The target is a bacterial iron-binding zinc finger protein of the CDGSH type, possibly just one domain of it.

Target sequence: MAKIQVKDNGSLFISGDFEIVDAEGNTFQTKKVCSLCRCGFSANKPFCDGSHKGKFQDACRAQPSS

Starting minibinder sequence: GRPIILDGRTLEVEIYYLGKPRVSVVANMIVRDGNREYPMFIFLYKDGDVEVDSESKYIERFYERLFRRNYRRLLRKFLEILNQ

Modelled complex:
């Protein structure tokens, strides 16, 4: 099972069993973990490149459905 | 690529990039410390700061400090790998 951790002010960090697939079904090269861009500023999308540093503030928290 | 030895630990760099104006290196790697392995995604910033993404906040904090203390040595090792 894949686990995605939403880092404060940063990336979506993925561990476990996963693939990253583009809109045409092609698989990106990844290893045991990867960090995906959440801030939208990466020059290497979908992967995080550190562009969030000092420019992105978000402390996302899960909320119950009820 | 060739493993990096840092403070008695083996860093197996699997994927990395040369960074943009504010980032020197972005690397996906496995740190082996004794019988433990810690997959992580790291960022070496040009101002000397280090950020680590890992499954555990303890591992993130520990390796951020270790890599920040050894920033220039670690950066040199990464650049040596790129020039192979």
């Amino acid at each position: 099972m894949a686990k995605i951790q939403v880092k404060d002010n940063g990336s979506l960090f993925i561990s476990g069993d996963f693939e990253i697939v583009d809109a045409e079904g092609n698989t990106f090269q990844t290893k045991k973990v990867c960090s995906l861009c959440r801030c939208g500023f990466s020059a290497n999308k979908p992967f995080c490149d550190g562009s969030h540093k000092g420019k992105f503030q978000d402390a996302c928290r899960a909320q119950p459905s009820s | 690529g060739r493993p990096i030895i840092l403070d008695g630990r083996t860093l197996e760099v699997e994927i990395y990039y040369l960074g943009k104006p504010r980032v020197s290196v972005v690397a996906n790697m496995i740190v082996r410390d004794g019988n433990r392995e810690y997959p992580m995604f790291i960022f070496l910033y040009k101002d000397g700061d280090v950020e680590v993404d890992s499954e555990s906040k303890y591992i993130e904090r520990f390796y951020e400090r270790l890599f920040r203390r050894n920033y220039r040595r670690l950066l040199r090792k990464f650049l040596e790998i790129l020039n192979q």

All structures and binding outcomes described here are computed, and none comes from an assay.

## Round 1: three positions

The binder substitutions Pro21Glu/Phe43Tyr/Asp53Glu are computed to be favorable. Tyr43 keeps the phenylalanine's packing against the target's Cys48, Asp49 and Gly50, and its hydroxyl allows a hydrogen bond to target Ser35. Binder Glu53, like the shorter aspartate, hydrogen-bonds to target Ser11 and Ser35 and rests on Phe13. In a binder loop, Glu21 reaches target Asp49, whereas the proline had no steady partner. Adding contacts while keeping the old ones plausibly helps, though no single substitution can be credited. All three enter the working design.

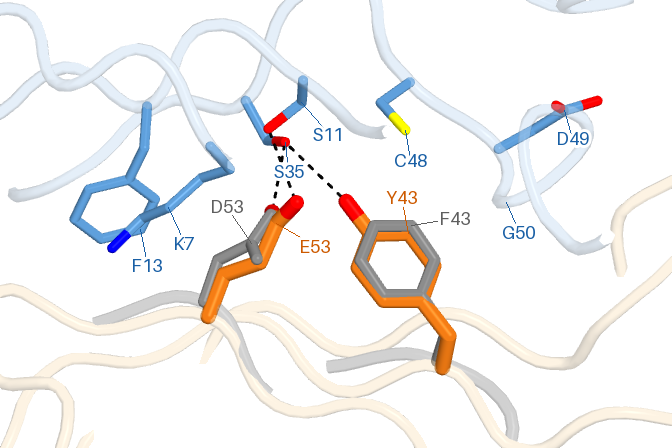
Asp53Glu and Phe43Tyr near target Ser11, Phe13, Ser35 and Cys48 to Gly50, with old side chains in gray, new ones in orange and target residues in blue. Only one of the repeated predictions is pictured each time, with dashes for its possible hydrogen bonds; some don't hold up in repeat predictions, and the text doesn't count them.

## Round 2: a helix position

With Glu60Asp, predicted binding is reduced. This residue, in the binder's first helix, forms a salt bridge with target Lys7 in either form. The shorter side chain may hold that bridge less comfortably, but contacts also rearrange elsewhere and the cause is unclear. Glu60 stays.

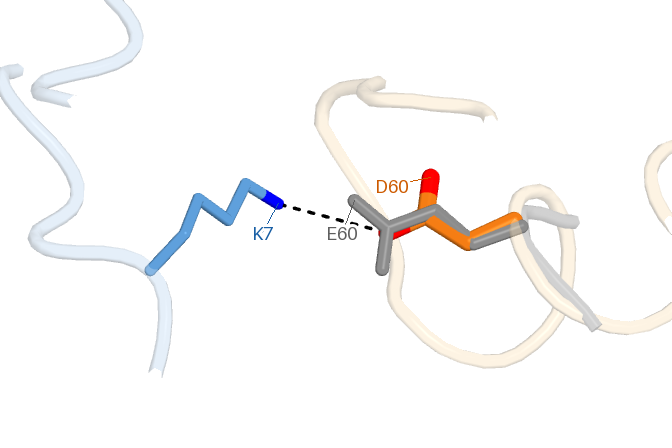
Glu60Asp with target Lys7.

## Round 3: two strands and a loop

Tyr17Arg/Ile30Leu/Glu55Tyr is strongly disfavored by the calculation. Binder Arg17 gains a salt bridge to target Asp49 and packs against Asn44, which the tyrosine only grazed. Leu30, however, largely loses the isoleucine's contact with target Lys32. Tyr55 preserves the backbone hydrogen bond to target Gln5 and the packing on Ser15. A new salt bridge evidently does not guarantee a better design, and the set is discarded.

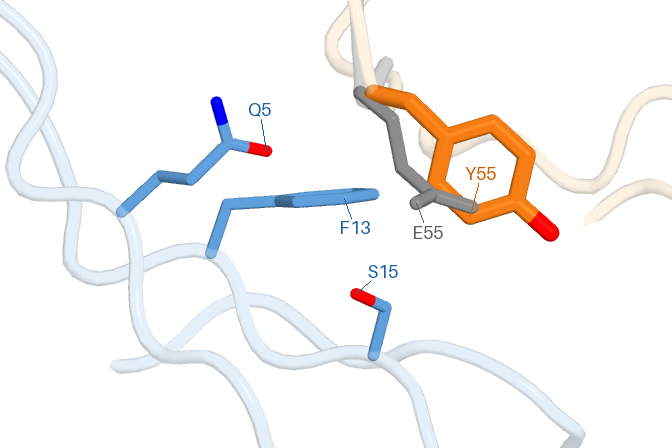
Glu55Tyr with target Gln5, Phe13 and Ser15.

## Round 4: the third and fifth strands

The Ser24Thr/Ile30Arg/Glu53Arg variant is expected to be a much weaker binder. It cannot be placed reliably on the target, so its contacts are unknown. In the working design, Ser24 hydrogen-bonds to the backbone of target Asp49, Ile30 lies against target Lys32, and Glu53 engages target Ser11 and Ser35. Two arginines facing a lysine-rich surface could be repelled, but that is only an inference. None of these is kept.

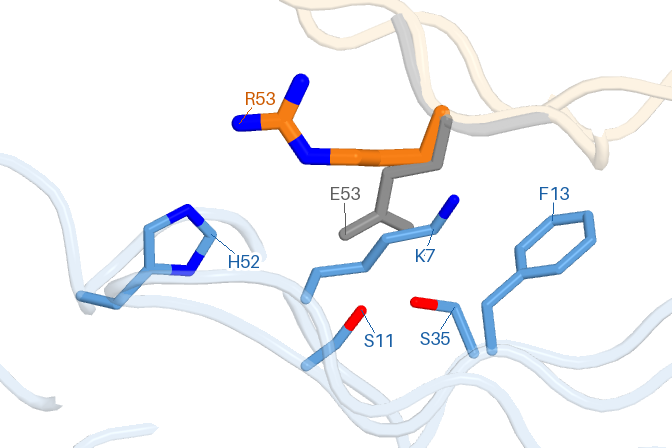
Glu53Arg with target Lys7, Ser11, Phe13, Ser35 and His52.

## Round 5: a loop and the fourth strand

Val23Glu/Pro39Gln/Phe41Tyr is computed to be unfavorable. Glu23 gives up the valine's contact with target Gly50, perhaps because an acid is unwelcome so near target Asp49. Gln39 still packs on target Lys32 and Val33, and Tyr41 on Val33, Cys34 and Ser35, with no hydrogen bond gained by either. Binder Glu37 also loses its salt bridge to Lys32. The working design is unchanged.

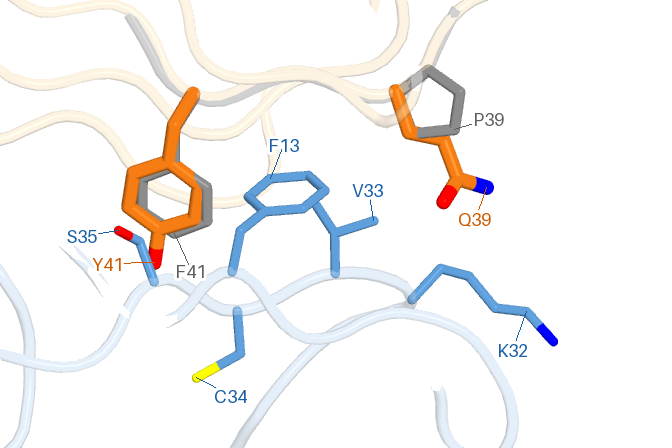
Phe41Tyr and Pro39Gln with target Phe13 and Lys32 to Ser35.

## Round 6: position 45

Tyr45Leu is predicted to be highly damaging. From the binder's fourth strand, Tyr45 packs on target Gly50 and Lys53 and hydrogen-bonds to the Gly50 backbone. Leucine retains only the Lys53 contact, and the binder shifts on the target. Because this substitution is made alone, it shows that the position matters. Glycine leaves its backbone exposed, and a flat ring tipped with a hydroxyl probably suits that surface better than a branched aliphatic group. Tyr45 remains.

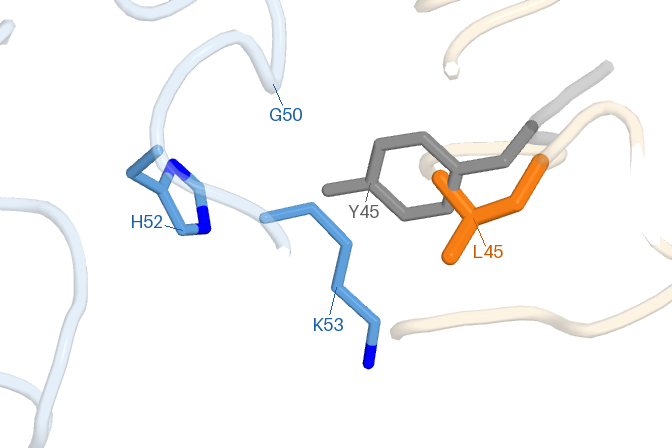
Tyr45Leu with target Gly50, His52 and Lys53.

## Round 7: two strands and a helix

Predicted binding is sharply reduced by Ile30Phe/Tyr43Lys/Lys57His. Binder Lys43 touches target Cys48, Gly50 and His52, but lacks the tyrosine's packing on Asp49 and hydrogen bond to Ser35. Phe30 loses hold of target Lys32, and the salt bridge from binder Glu37 to that lysine disappears too. Position 57 has no steady target contact before or after. Losses at two separate patches could account for the result, and the variant is dropped.

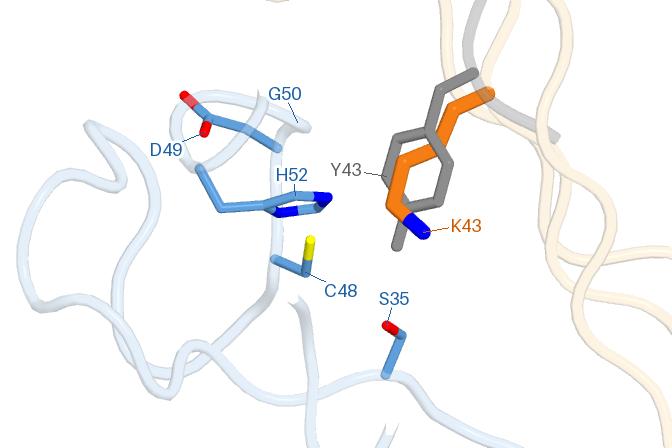
Tyr43Lys with target Ser35, Cys48 to Gly50 and His52.

## Round 8: the fourth and fifth strands

The calculation strongly disfavors Met40Asp/Tyr45Trp/Ser54Leu. Trp45 still covers target Gly50 and Lys53 but loses the hydrogen bond to Gly50. The binder shifts, and its Phe41 comes away from target Val33 and Cys34. Position 40 only brushes Val33 in either form, while Leu54 keeps the backbone hydrogen bond to target Lys7. An aromatic ring alone may be insufficient at position 45, although the other substitutions could also disturb the binder's sheet. All three are set aside.

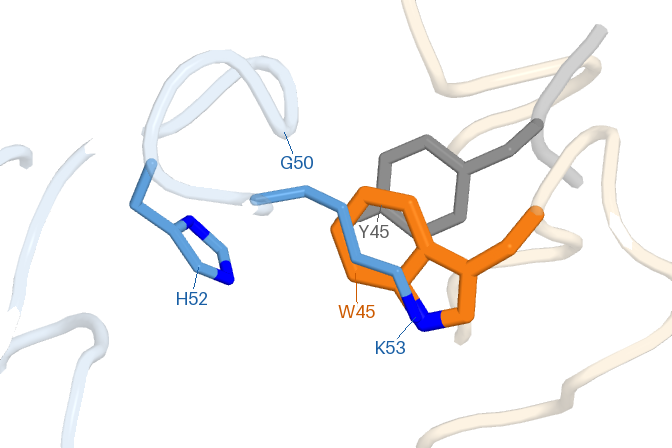
Tyr45Trp with target Gly50, His52 and Lys53.

## Round 9: positions 45 and 47

Tyr45Gln/Asp47Glu is computed to be very unfavorable. Gln45 keeps the hydrogen bond to target Gly50 and the contact with Lys53, but no longer packs on the glycine. In the adjoining binder loop, Glu47 loses the aspartate's salt bridge to Lys53, which may share the blame. Of the residues tried at position 45, only tyrosine both packs on Gly50 and hydrogen-bonds to it. Tyr45 and Asp47 are retained.

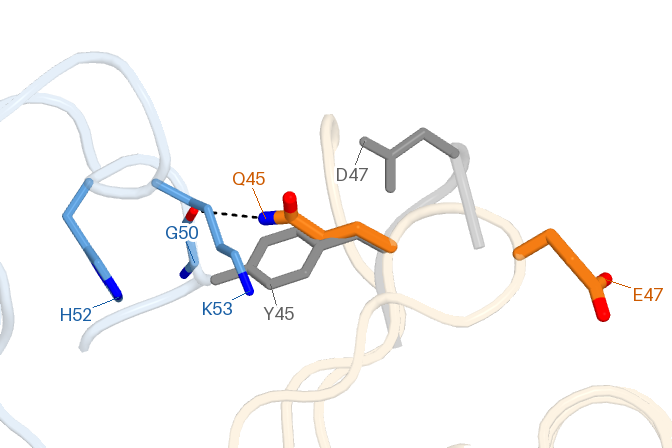
Tyr45Gln and Asp47Glu with target Gly50, His52 and Lys53.

## Round 10: a loop position

Val23Ala is predicted to be tolerated, leaving binding essentially unchanged. The valine packs on target Gly50, while the smaller alanine settles against Asp49 and Ser51. This binder loop seems able to trade one modest contact for others nearby. With no clear gain, the working design keeps Val23.

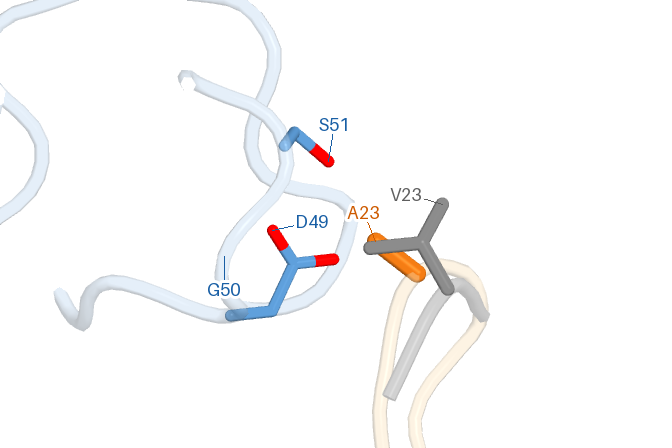
Val23Ala with target Asp49, Gly50 and Ser51.

## Round 11: positions 26 and 41

Val26Tyr/Phe41Leu is predicted to be advantageous. Tyr26, on the binder's third strand, keeps the contact with target Asp49 and reaches far enough to hydrogen-bond to Asn44. Leu41 holds on to target Val33, Cys34 and Ser35 and adds Phe13, suggesting that a flexible aliphatic side chain fits this patch well. Elsewhere, binder Glu14 and Ile15 replace Tyr16 against target Lys31, and binder Lys20 meets target Ala43, while some contacts from binder residues 21 and 22 are lost. The two substitutions cannot be judged separately, and both are carried forward.

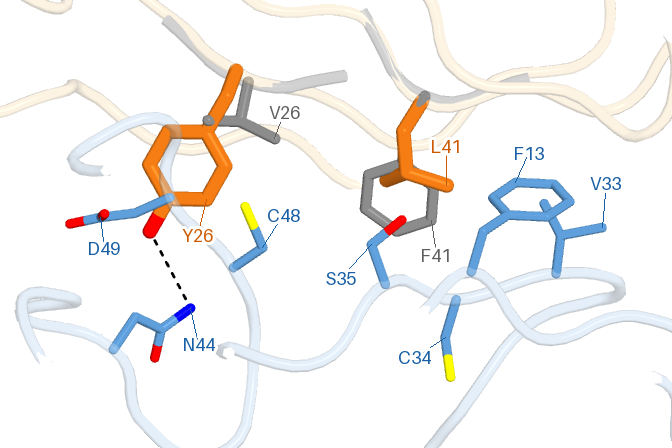
Phe41Leu and Val26Tyr with target Phe13, Val33 to Ser35, Asn44, Cys48 and Asp49.

## Round 12: position 16

With Tyr16Ala, predicted binding is improved. In the current working design this second-strand residue has no steady target contact, and neither does the alanine, so the contacts do not explain the gain. Removing an unused bulky ring might help the strand settle, but that is speculation. Ala16 joins the working design.

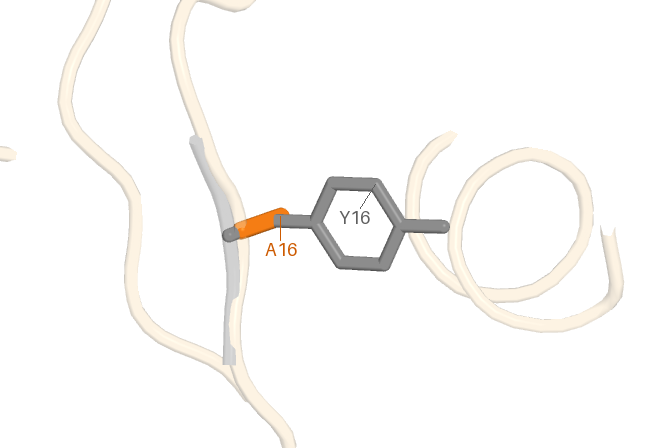
Tyr16Ala, with no target residue near enough to be drawn.

## Round 13: two loops and a strand

Arg22Pro/Leu41Ile/Glu55Val is disfavored by the calculation. Pro22 loses the arginine's hydrogen bond to the backbone of target Lys53. Ile41, which branches closer to the backbone than leucine, keeps target Phe13, Cys34 and Ser35 but misses Val33. Val55 preserves the backbone bond to target Gln5 without packing on Ser15. Binder Glu21 also ends up near the like charge of target Asp49. Several small losses may add up, and the working design stands.

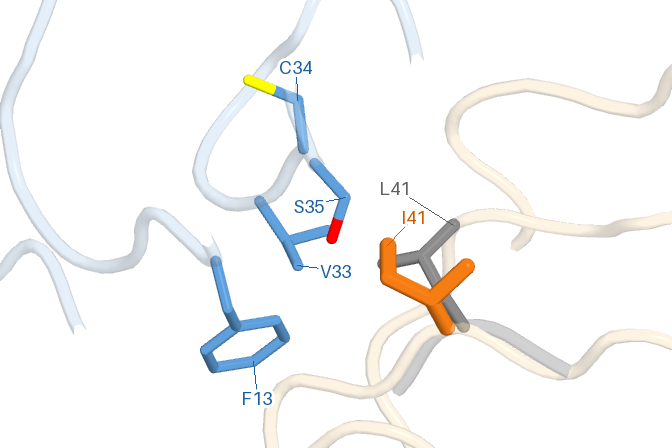
Leu41Ile with target Phe13 and Val33 to Ser35.

## Round 14: positions 21, 22 and 30

Glu21Asp/Arg22Val/Ile30Lys is expected to give a weaker binder. By now, binder Glu21 forms a salt bridge with target Lys55, which the shorter aspartate fails to make. Val22 loses the hydrogen bond to target Lys53 and only skims Asp49. Lys30 abandons target Lys32, as might be expected of like charges. A new salt bridge from binder Glu14 to target Lys31 apparently does not compensate, and none of the three is adopted.

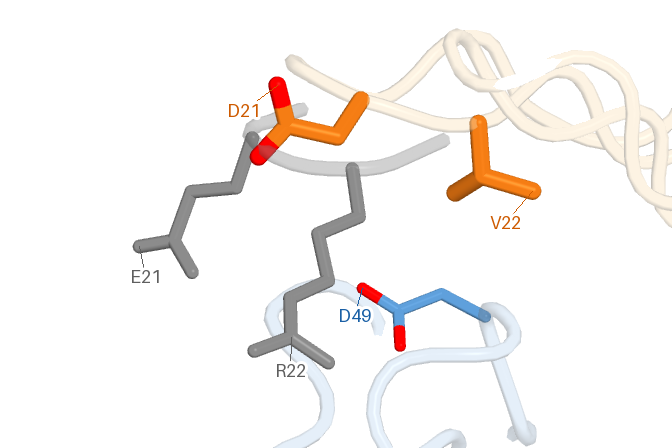
Arg22Val and Glu21Asp with target Asp49, the old binder superimposed on the new pose.

## Round 15: positions 43, 49 and 55

Tyr43Phe/Asp49Thr/Glu55Lys is predicted to be severely damaging. Phe43 packs on target Cys48 to Gly50 just as the tyrosine does, and the earlier hydrogen bond to Ser35 is already absent from the working design. Binder Lys55 keeps the glutamate's contacts with target Gln5 and Ser15. The clearest local loss is the salt bridge from binder Asp49 to target Lys53, which threonine cannot form. That loss and a more positive binder overall are plausible causes, though neither is isolated. The set is rejected.

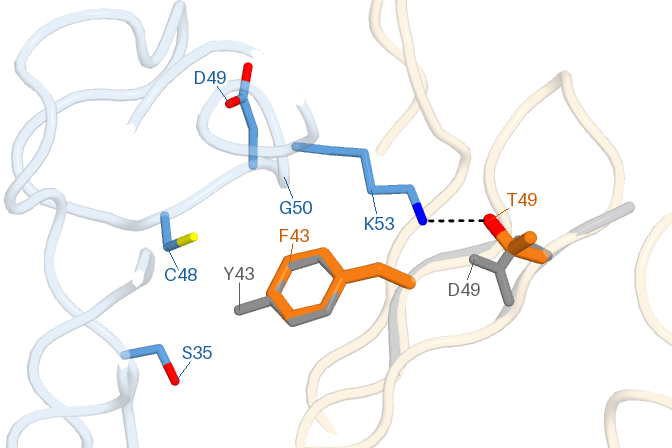
Tyr43Phe and Asp49Thr with target Ser35, Cys48 to Gly50 and Lys53.

## Round 16: position 43

Tyr43Glu is computed to be highly unfavorable. Where the ring packs against target Cys48, Asp49 and Gly50, glutamate makes only glancing contact with Cys48, Gly50 and His52. It probably suffers both from covering less surface and from bringing negative charge toward target Asp49. Contacts also lapse elsewhere, including the salt bridge from binder Glu21 to target Lys55. Tyr43 stays.

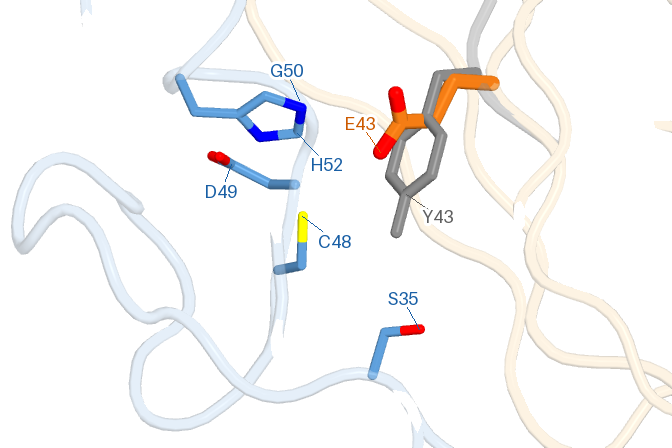
Tyr43Glu with target Ser35, Cys48 to Gly50 and His52.

## The final design

The best design is the one reached in round 12, carrying Tyr16Ala/Pro21Glu/Val26Tyr/Phe41Leu/Phe43Tyr/Asp53Glu. It is expected to be a much stronger binder than the starting design, and its interface is modelled with confidence.

Final sequence: GRPIILDGRTLEVEIAYLGKERVSVYANMIVRDGNREYPMLIYLYKDGDVEVESESKYIERFYERLFRRNYRRLLRKFLEILNQ

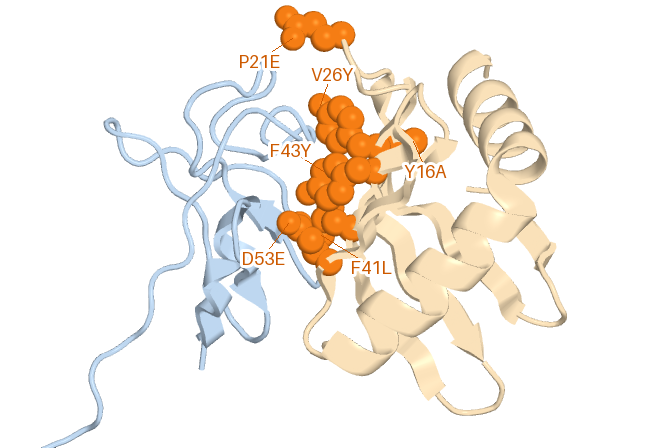
The final complex, with the target in pale blue, the binder in pale orange and side chains that differ from the start as orange spheres.

The predictions favor a binder whose fourth strand presents Tyr43 and Tyr45 to the target loop around Gly50. These positions have the firmest evidence, since single substitutions at each greatly reduce predicted binding. Position 43 appears to need a ring, and position 45 a ring that can also hydrogen-bond to the target backbone. Leu41 against target Phe13 and Val33 to Ser35 is favored together with Tyr26 reaching target Asn44. Isoleucine is the only residue tried at binder position 30 that is seen to pack well on target Lys32.

Around this core, the favored design meets the target's lysines with acids: binder Glu21 with Lys55, Glu37 with Lys32, Asp49 with Lys53 and Glu60 with Lys7. Length can matter as well as charge, as the preference for glutamate at position 60 shows. Binder Glu51 hydrogen-bonds to target His52, Glu53 does so to Ser11 and Ser35, and backbone bonds tie binder residues 54 and 55 to target Lys7 and Gln5. Small side chains are acceptable at binder position 23 and favored at 16.

The calculations argue against replacing either central tyrosine, especially with a charged residue at position 43. More tentatively, since the evidence comes from combined substitutions, they discourage removing the acids that pair with target Lys53 or adding positive charge opposite the target's lysines.